A leucine on one helix of the target, a DUF5753 domain-containing protein from Actinomycetes, lay at the centre of the site covered by a 122-residue nanobody. All structures and binding effects described here were predicted, and none was measured.

Target sequence: MQGETVAIPYRINNEEPETGGSERPLTETQQVILHCLYSRHSDGRVRQRHLEKITASSEPWVVPFVVQLAGEYVLEILDAIGLGVPGLAVPGSADRRLYGEFIERNPDFFARTERRVVSYWSCHYRWKYEVFGTYPGSALMEAFRAAASEHAGVQWPRHTPPPSAT

Starting nanobody: QVQLQESGGGLVQAGGSLRLSCAASGNTSIIRVMGWYRQAPGKEREFVASINILDRIAYADSVKGRFTISRDNAKNTVYLQMNSLKPEDTAVYYCAVGLSSSTRFLTRPDYWGQGTQVTVSS

Computed backbone of the complex, before any changes:
Amino acid sequence: MQGETVAIPYRINNEEPETGGSERPLTETQQVILHCLYSRHSDGRVRQRHLEKITASSEPWVVPFVVQLAGEYVLEILDAIGLGVPGLAVPGSADRRLYGEFIERNPDFFARTERRVVSYWSCHYRWKYEVFGTYPGSALMEAFRAAASEHAGVQWPRHTPPPSAT
Amino acid sequence: QVQLQESGGGLVQAGGSLRLSCAASGNTSIIRVMGWYRQAPGKEREFVASINILDRIAYADSVKGRFTISRDNAKNTVYLQMNSLKPEDTAVYYCAVGLSSSTRFLTRPDYWGQGTQVTVSS
């Protein structure tokens, strides 16, 4: 979806369906769609479980859900993205191309995510991560930005504080 | 803390295969990512492959399709199967461990092994 606005609901409150019930089995695509929907659930533990499933997908339409979840305040969700998409930080990888292409085509979507990450850090985590560079979201934003830079062939704009020295 | 012991290095002809092993000991419950780096003479240490607690795998582009990383069911040992070896694969191979994410591992692993030499002759 090149040049189209991507809109994802902020939260949903529907209860998860029972697993293994008498209902017809979902196809793989239907399962991934369901996981994407529940990645927006109001309960952070529900979001985390479904995130593991959607990060396994290489389908381009899944990417906005993962990127939006990087703006979460639940640290376990940020960690789950980093574990679920290990190639994101590897130059030339399929994950780099997948996420880089999305970000290049949706710069405002990513910029909003970057600002949300900084806002959550500033409002809720400064006591624990006094420097933004030590906040888990910082490394994740650097990895996404590097993916966009690699895909575009130019340095992608930064909307987060620069990393500090260690 | 965490101790790492590599084995399986050696001399092999180009086109050959080797299998490296890395056993972790100590406080292994905190390990979230295991993998391999390598360092050729006069070069910077470079990422080779990683596997995490979700069984998600990443490879450097230079080894993709030739190397395979795996771990055993106990998750304390990681393996690197190296096939179709080339002289440019000659390096000291280091086992490494990360305590957080694969993204962080690719920047700075938390623990390193002593390294094992792999030499590929032409």

Residues are numbered sequentially along each chain, not by an antibody scheme. The central leucine, target Leu83, was surrounded by Asn52, Ile53 and Leu54 of the binder's CDR2, while CDR3 reached across target Gly82, Pro86, Ala89, Val90 and Ala139. Each mutant was made from, and compared with, the best design so far, called the incumbent.

## Mutant 1: positions 57 and 101

The predicted effect of Ile57 to Leu and Ser101 to Asn was stronger binding. In CDR2, either side chain at 57 only grazed target Pro86. In CDR3, Ser101 had rested on target Gly82; the longer asparagine kept that contact, reached Leu83 and hydrogen-bonded to Asp79, a natural partner for an amide. Both mutations were carried forward, although this comparison could not separate their effects.

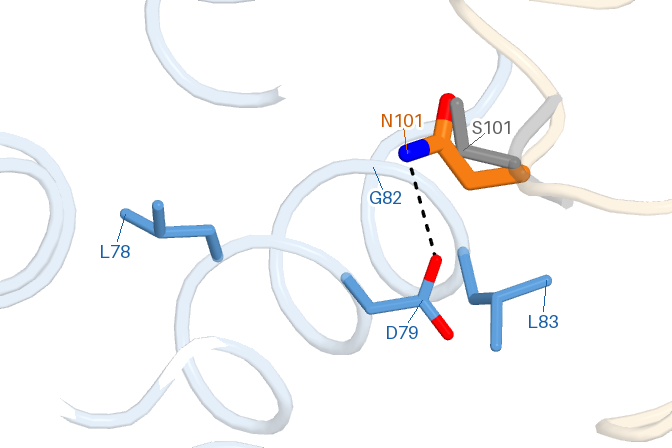
Ser101 to Asn, with the old side chain gray, the new one orange, and target Leu78, Asp79, Gly82 and Leu83 blue. Each close-up shows one of several predicted models, with close polar atoms joined by dashes; only those that persist from model to model count as bonds in the text.

## Mutant 2: positions 56 and 57

With Arg56 to Ala and Leu57 to Ile, the binder was expected to bind far less tightly. Its Arg56 had hydrogen-bonded to target Thr55 and the backbone of Glu52 and Gly84, while lying against target Ala56 and Pro86. Alanine has neither the reach nor the donors for that network, which may explain why no reliable complex emerged. The incumbent stayed.

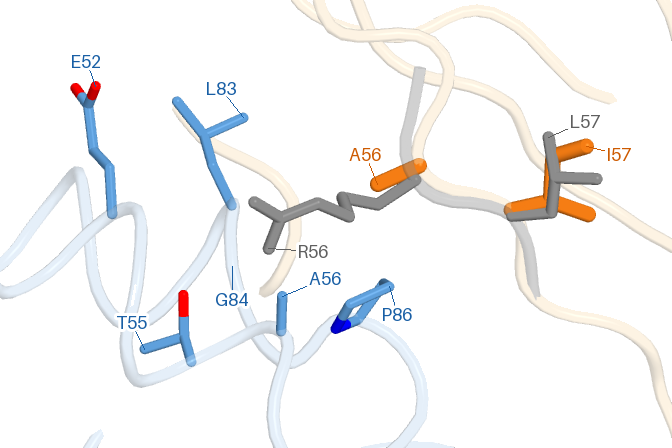
Arg56 to Ala and Leu57 to Ile, laid onto the earlier pose, with target Glu52, Thr55, Gly84 and Pro86.

## Mutant 3: positions 103 and 106

The predicted effect on affinity of Thr103 to Lys and Leu106 to Tyr was strongly detrimental. Binder Leu106 had covered target Ala89 and Val90, whereas tyrosine, in a shifted pose, met Ala139 and Leu140 and hydrogen-bonded to the Gly82 backbone. Binder Thr103 had skimmed a nonpolar patch around target Ala139; lysine merely brushed Thr134. Binder Asn101 lost its contacts, suggesting that the bulkier pair did not fit the original arrangement. Neither was kept.

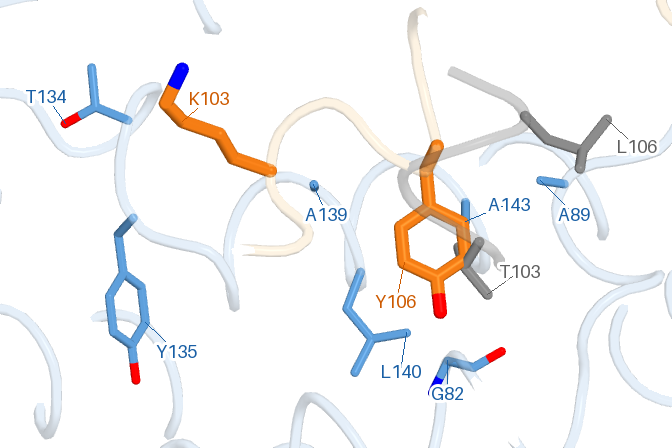
Leu106 to Tyr and Thr103 to Lys, the old binder laid onto the new pose, with target Gly82, Ala89, Thr134, Ala139 and Leu140.

## Mutant 4: positions 54 and 100

The expected effect of Leu54 to Pro and Ser100 to Arg was much weaker binding. Binder Leu54 had leaned on target Leu83, and Ser100 had lightly touched target Asp79 and Leu83. The mutant could not be placed with confidence and was dropped. Proline may have distorted CDR2, or arginine may have crowded the helix.

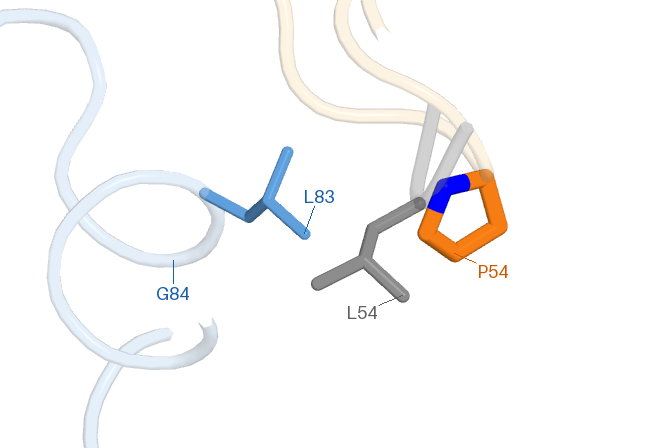
Leu54 to Pro, laid onto the earlier pose, with target Leu83 and Gly84.

## Mutant 5: positions 32, 101 and 102

With Arg32 to Gln, Asn101 to Asp and Ser102 to Tyr, the binder was expected to bind far less tightly. Target Asp79 lost both its salt bridge to Arg32 of CDR1 and its hydrogen bond to binder Asn101, and the new aspartate may have been repelled by it. Binder Gln32 and Tyr102 settled against target Leu83, but the backbone hydrogen bond from position 102 to target Gly82 disappeared. The incumbent stood.

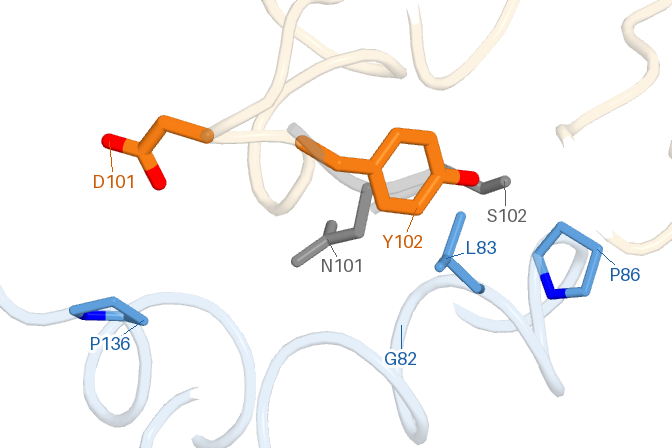
Ser102 to Tyr and Asn101 to Asp, the old binder laid onto the new pose, with target Gly82, Leu83, Pro86 and Pro136.

## Mutant 6: position 102

The computed effect on affinity of Ser102 to Phe was strongly detrimental. Serine had sat against target Pro86, its backbone hydrogen-bonded to that of Gly82. Phenylalanine traded these interactions for packing against target Gly82 and Leu140, and binder Leu106 left target Val90. The ring was probably too large to let the backbones pair, and it was not kept.

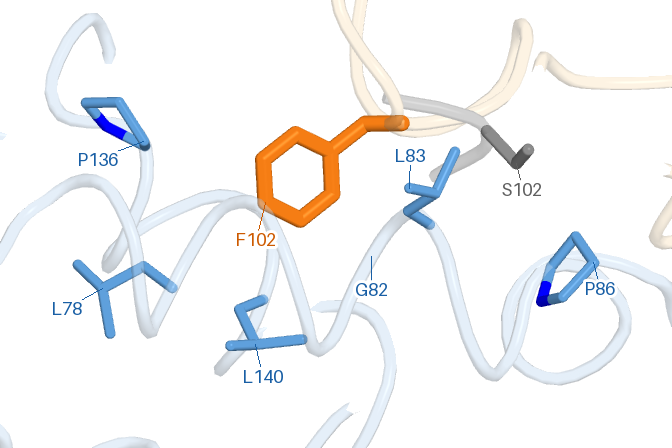
Ser102 to Phe, with target Gly82, Leu83, Pro86 and Leu140.

## Mutant 7: positions 32 and 52

The predicted effect of Arg32 to Tyr and Asn52 to Ser was much weaker binding. Binder Arg32 had paired with the charge of target Asp79, while Asn52 had both touched target Leu83 and hydrogen-bonded to its backbone. Uncharged tyrosine and short serine were plausibly poor substitutes, but no dependable pose showed what they did. Both were discarded.

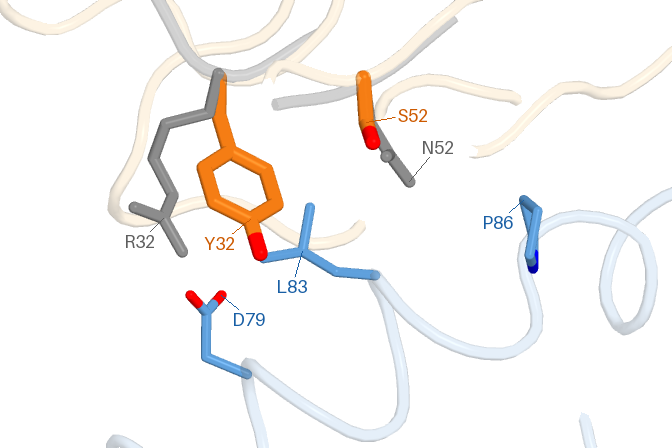
Arg32 to Tyr and Asn52 to Ser, laid onto the earlier pose, with target Asp79, Leu83 and Pro86.

## Mutant 8: positions 52 and 101

With Asn52 to Glu and Asn101 to Ser, the binder was expected to bind far less tightly. The mutations removed the amides that had bonded to target Asp79 and the Leu83 backbone, and the binding mode became uncertain. A charged glutamate beside the nonpolar leucine may have added to the cost. The incumbent remained.

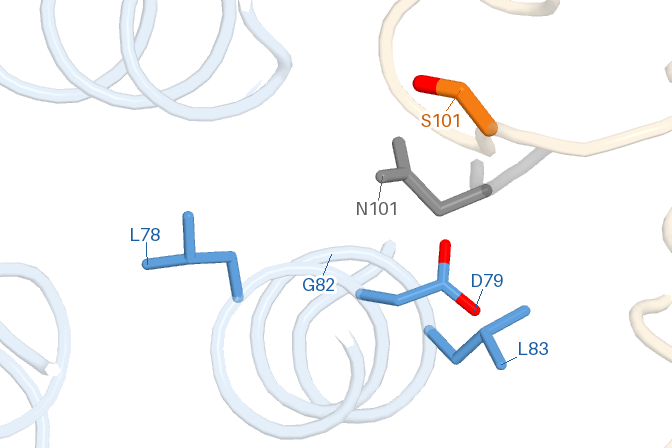
Asn101 to Ser, laid onto the earlier pose, with target Leu78, Asp79, Gly82 and Leu83.

## Mutant 9: positions 57, 100 and 102

The modelled effect on affinity of Leu57 to Phe, Ser100 to Thr and Ser102 to Asp was strongly detrimental. Binder positions 57 and 100 stayed marginal, but Asp102 made no lasting contact where serine had held target Gly82 and Pro86. Binder Asn101 also let go of the helix. A negative charge may be unwelcome so near target Asp79, though it was not tested alone. None was kept.

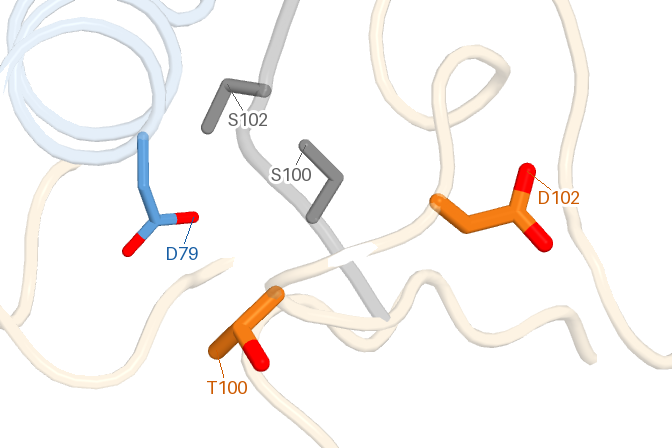
Ser102 to Asp and Ser100 to Thr, the old binder laid onto the new pose, with target Asp79.

## Mutant 10: positions 53 and 103

The computed effect of Ile53 to Trp and Thr103 to Asn was much weaker binding. Binder Ile53 had pressed on target Leu83, and Thr103 had bordered target Ala139, Leu140 and Ala143. Tryptophan may have been too bulky, or asparagine too polar, but no trustworthy complex was available to decide. The mutant was set aside.

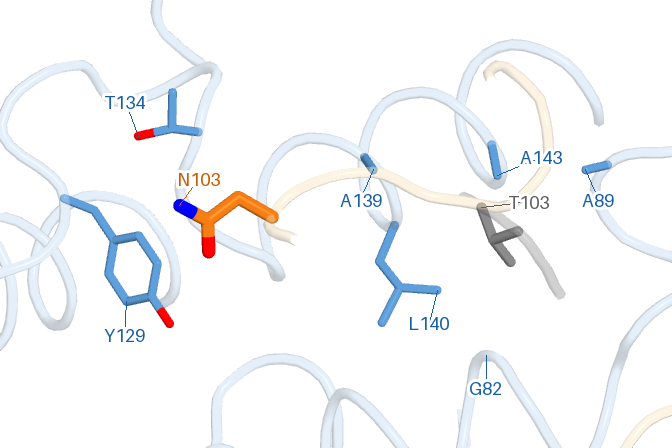
Thr103 to Asn, laid onto the earlier pose, with target Gly82, Ala89, Ala139, Leu140 and Ala143.

## Mutant 11: positions 33 and 58

With Val33 to Ile and Ala58 to Val, the binder was expected to bind less tightly. Position 33 in CDR1 only brushed target Leu83 in either form. Valine at 58 extended alanine's contact with target Pro86 to Gly87 and Val90. However, framework Phe47 lost target Val90, and binder Asn101 lost target Asp79 and Leu83. The added packing apparently displaced more useful contacts, and the incumbent stayed.

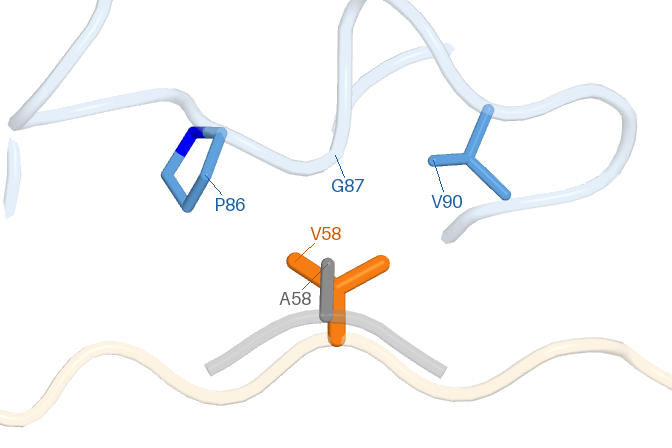
Ala58 to Val, with target Pro86, Gly87 and Val90.

## Mutant 12: position 57

For Leu57 to Ile, essentially no effect on affinity was expected. Both isomers just grazed target Pro86, and new contacts from binder Ser100 and Asn101 to target Asp79 brought no evident benefit. Leu57 was retained. This neutral reversion pointed to Ser101 to Asn as the source of the gain in mutant 1, and to Arg56 to Ala as the source of the loss in mutant 2.

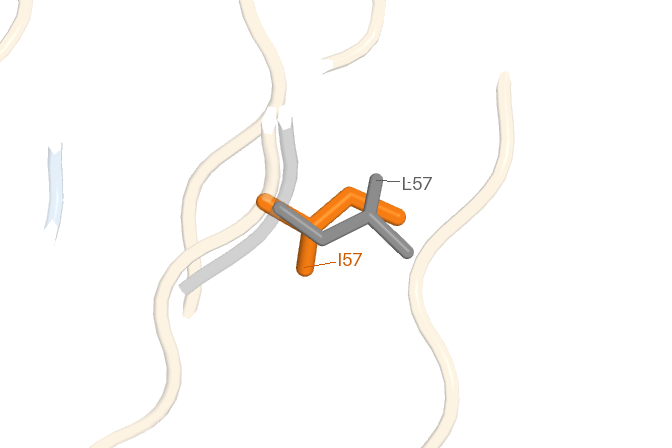
Leu57 to Ile, with no target residue near enough to be drawn.

## Mutant 13: position 107

The predicted effect of Thr107 to Leu was stronger binding. This CDR3 threonine had made no consistent contact, and leucine just reached target Ala139. A nonpolar side chain suits that surface, but so light a touch does not fully explain the gain. The mutant became the incumbent.

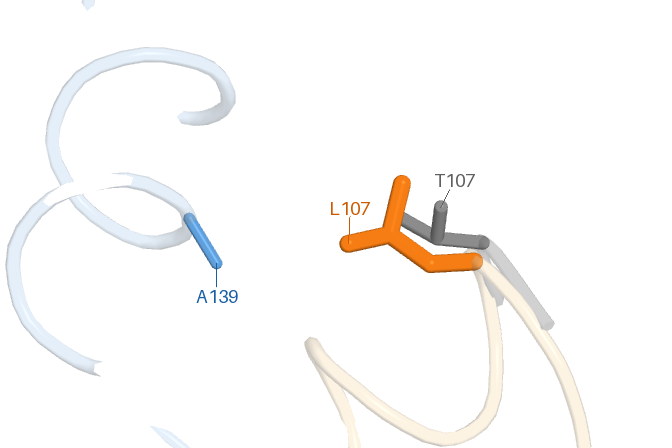
Thr107 to Leu, with target Ala139.

## Mutant 14: position 101

With Asn101 to Leu, the binder was expected to bind far less tightly. Leucine resembles asparagine in size, but its side chain cannot hydrogen-bond. It left target Asp79, Gly82 and Leu83 for Pro136, while binder Thr103 came off target Ala139. The amide thus seemed to help position CDR3, and Asn101 stayed.

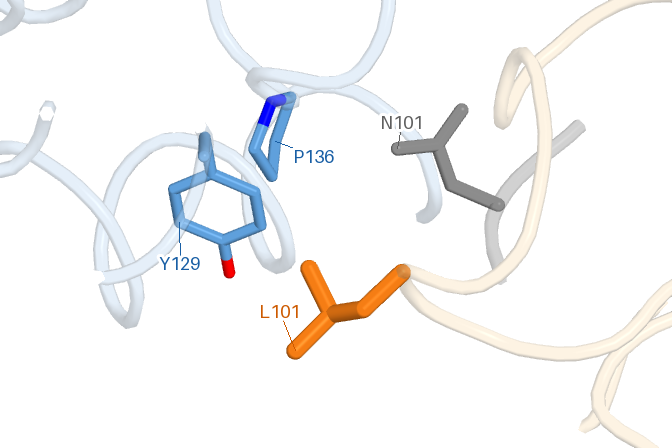
Asn101 to Leu, the old binder laid onto the new pose, with target Tyr129 and Pro136.

## Mutant 15: position 101

The predicted effect on affinity of Asn101 to Ser was detrimental. Serine still rested on target Gly82 but was apparently too short to bond to Asp79 or reach Leu83. This single reversion supported the value of asparagine, which was retained.

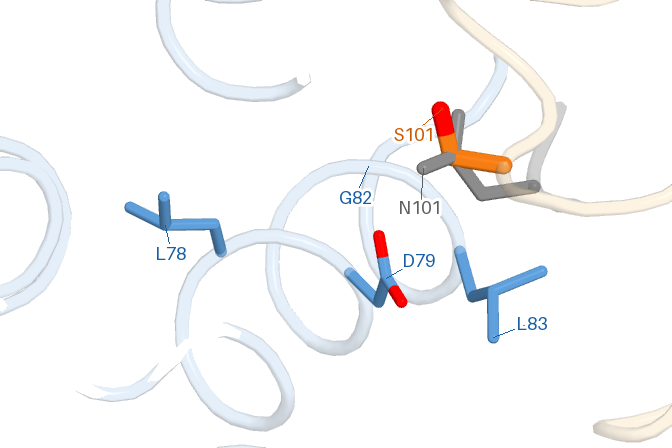
Asn101 to Ser, with target Leu78, Asp79, Gly82 and Leu83.

## Mutant 16: positions 28, 102 and 103

The modelled effect of Thr28 to Ile, Ser102 to Asn and Thr103 to Val was stronger binding. Position 28 in CDR1 made no stable contact before or after, and Asn102 preserved serine's interactions with target Gly82 and Pro86. Valine, which replaces threonine's hydroxyl with a methyl, extended the packing from target Ala139 to Leu140 and Ala143. That nonpolar match was a plausible explanation, but no mutation was isolated. All three were carried forward.

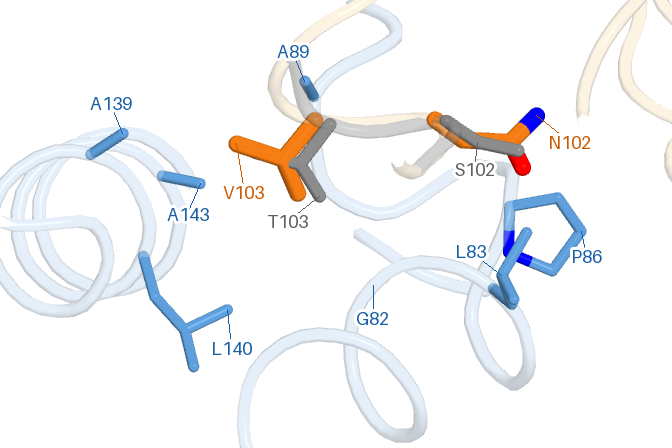
Thr103 to Val and Ser102 to Asn, with target Gly82, Pro86, Ala139, Leu140 and Ala143.

## Mutant 17: position 101

With Asn101 to Lys, the binder was expected to bind far less tightly. Although its charge complements target Asp79, lysine found no steady partner and gave up all of asparagine's contacts. The pose shifted: binder Asn102 left target Gly82 and Pro86, Val103 moved from target Ala139 to Pro136, and Arg32 met target Leu83. Lysine was probably too long for the space and was rejected.

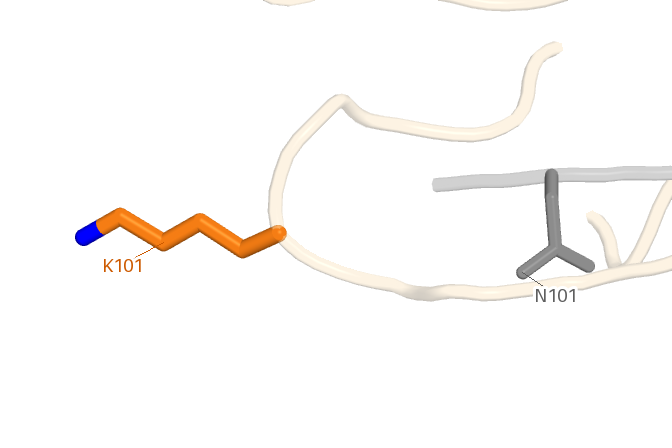
Asn101 to Lys, the old binder laid onto the new pose, with no target residue drawn.

## Mutant 18: positions 53, 58 and 103

The computed effect on affinity of Ile53 to Phe, Ala58 to Tyr and Val103 to His was strongly detrimental. The original side chains had fitted against target Leu83, Pro86 and the Ala139 patch, respectively. Rings at these positions may have overfilled the interface, but without a credible pose the cause remained open. The incumbent was unchanged.

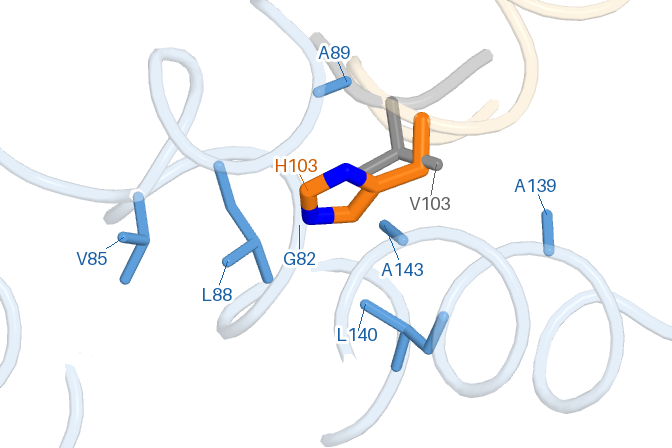
Val103 to His, with target Gly82, Ala89, Ala139, Leu140 and Ala143.

## The final design and the target's preferences

Mutant 16 was the best design overall, with a confidently modelled interface and far stronger predicted binding than the start. It carried Thr28 to Ile, Ile57 to Leu, Ser101 to Asn, Ser102 to Asn, Thr103 to Val and Thr107 to Leu.

Final nanobody: QVQLQESGGGLVQAGGSLRLSCAASGNISIIRVMGWYRQAPGKEREFVASINILDRLAYADSVKGRFTISRDNAKNTVYLQMNSLKPEDTAVYYCAVGLSNNVRFLLRPDYWGQGTQVTVSS

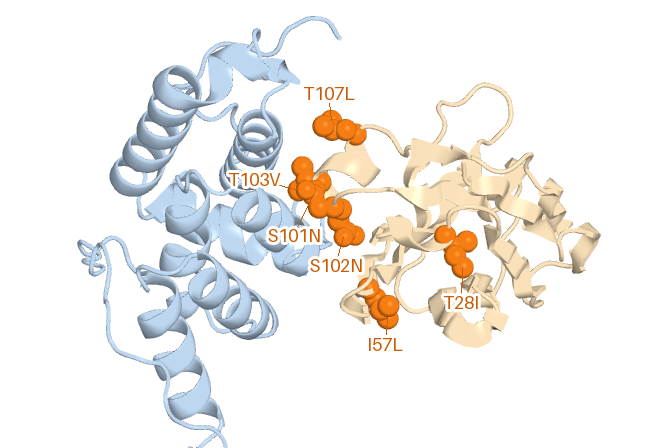
The final complex, with the target pale blue, the binder pale orange and the side chains that differ from the start as orange spheres.

The predictions favored keeping the binder's CDR2 core: Asn52, Ile53 and Leu54 around target Leu83, Arg56 donating hydrogen bonds to the target backbone, and a small Ala58 against target Pro86. Binder Arg32 supplied a positive charge for target Asp79, and the hydrophobic Phe47 and Leu106 covered target Val90. These positions were changed only in combination, and Phe47 not at all, so their individual requirements were less certain.

In CDR3, the predictions favored asparagine at 101 to bond with target Asp79, a compact neutral residue at 102 that let the backbone pair with target Gly82, and aliphatic side chains facing the target's Ala139 helix, namely leucine at 107 and probably valine at 103. They argued against shorter, nonpolar or charged replacements at 101 and aromatic rings at 102. More tentatively, they disfavored negative charge near target Asp79 and added bulk where the binder already fitted closely.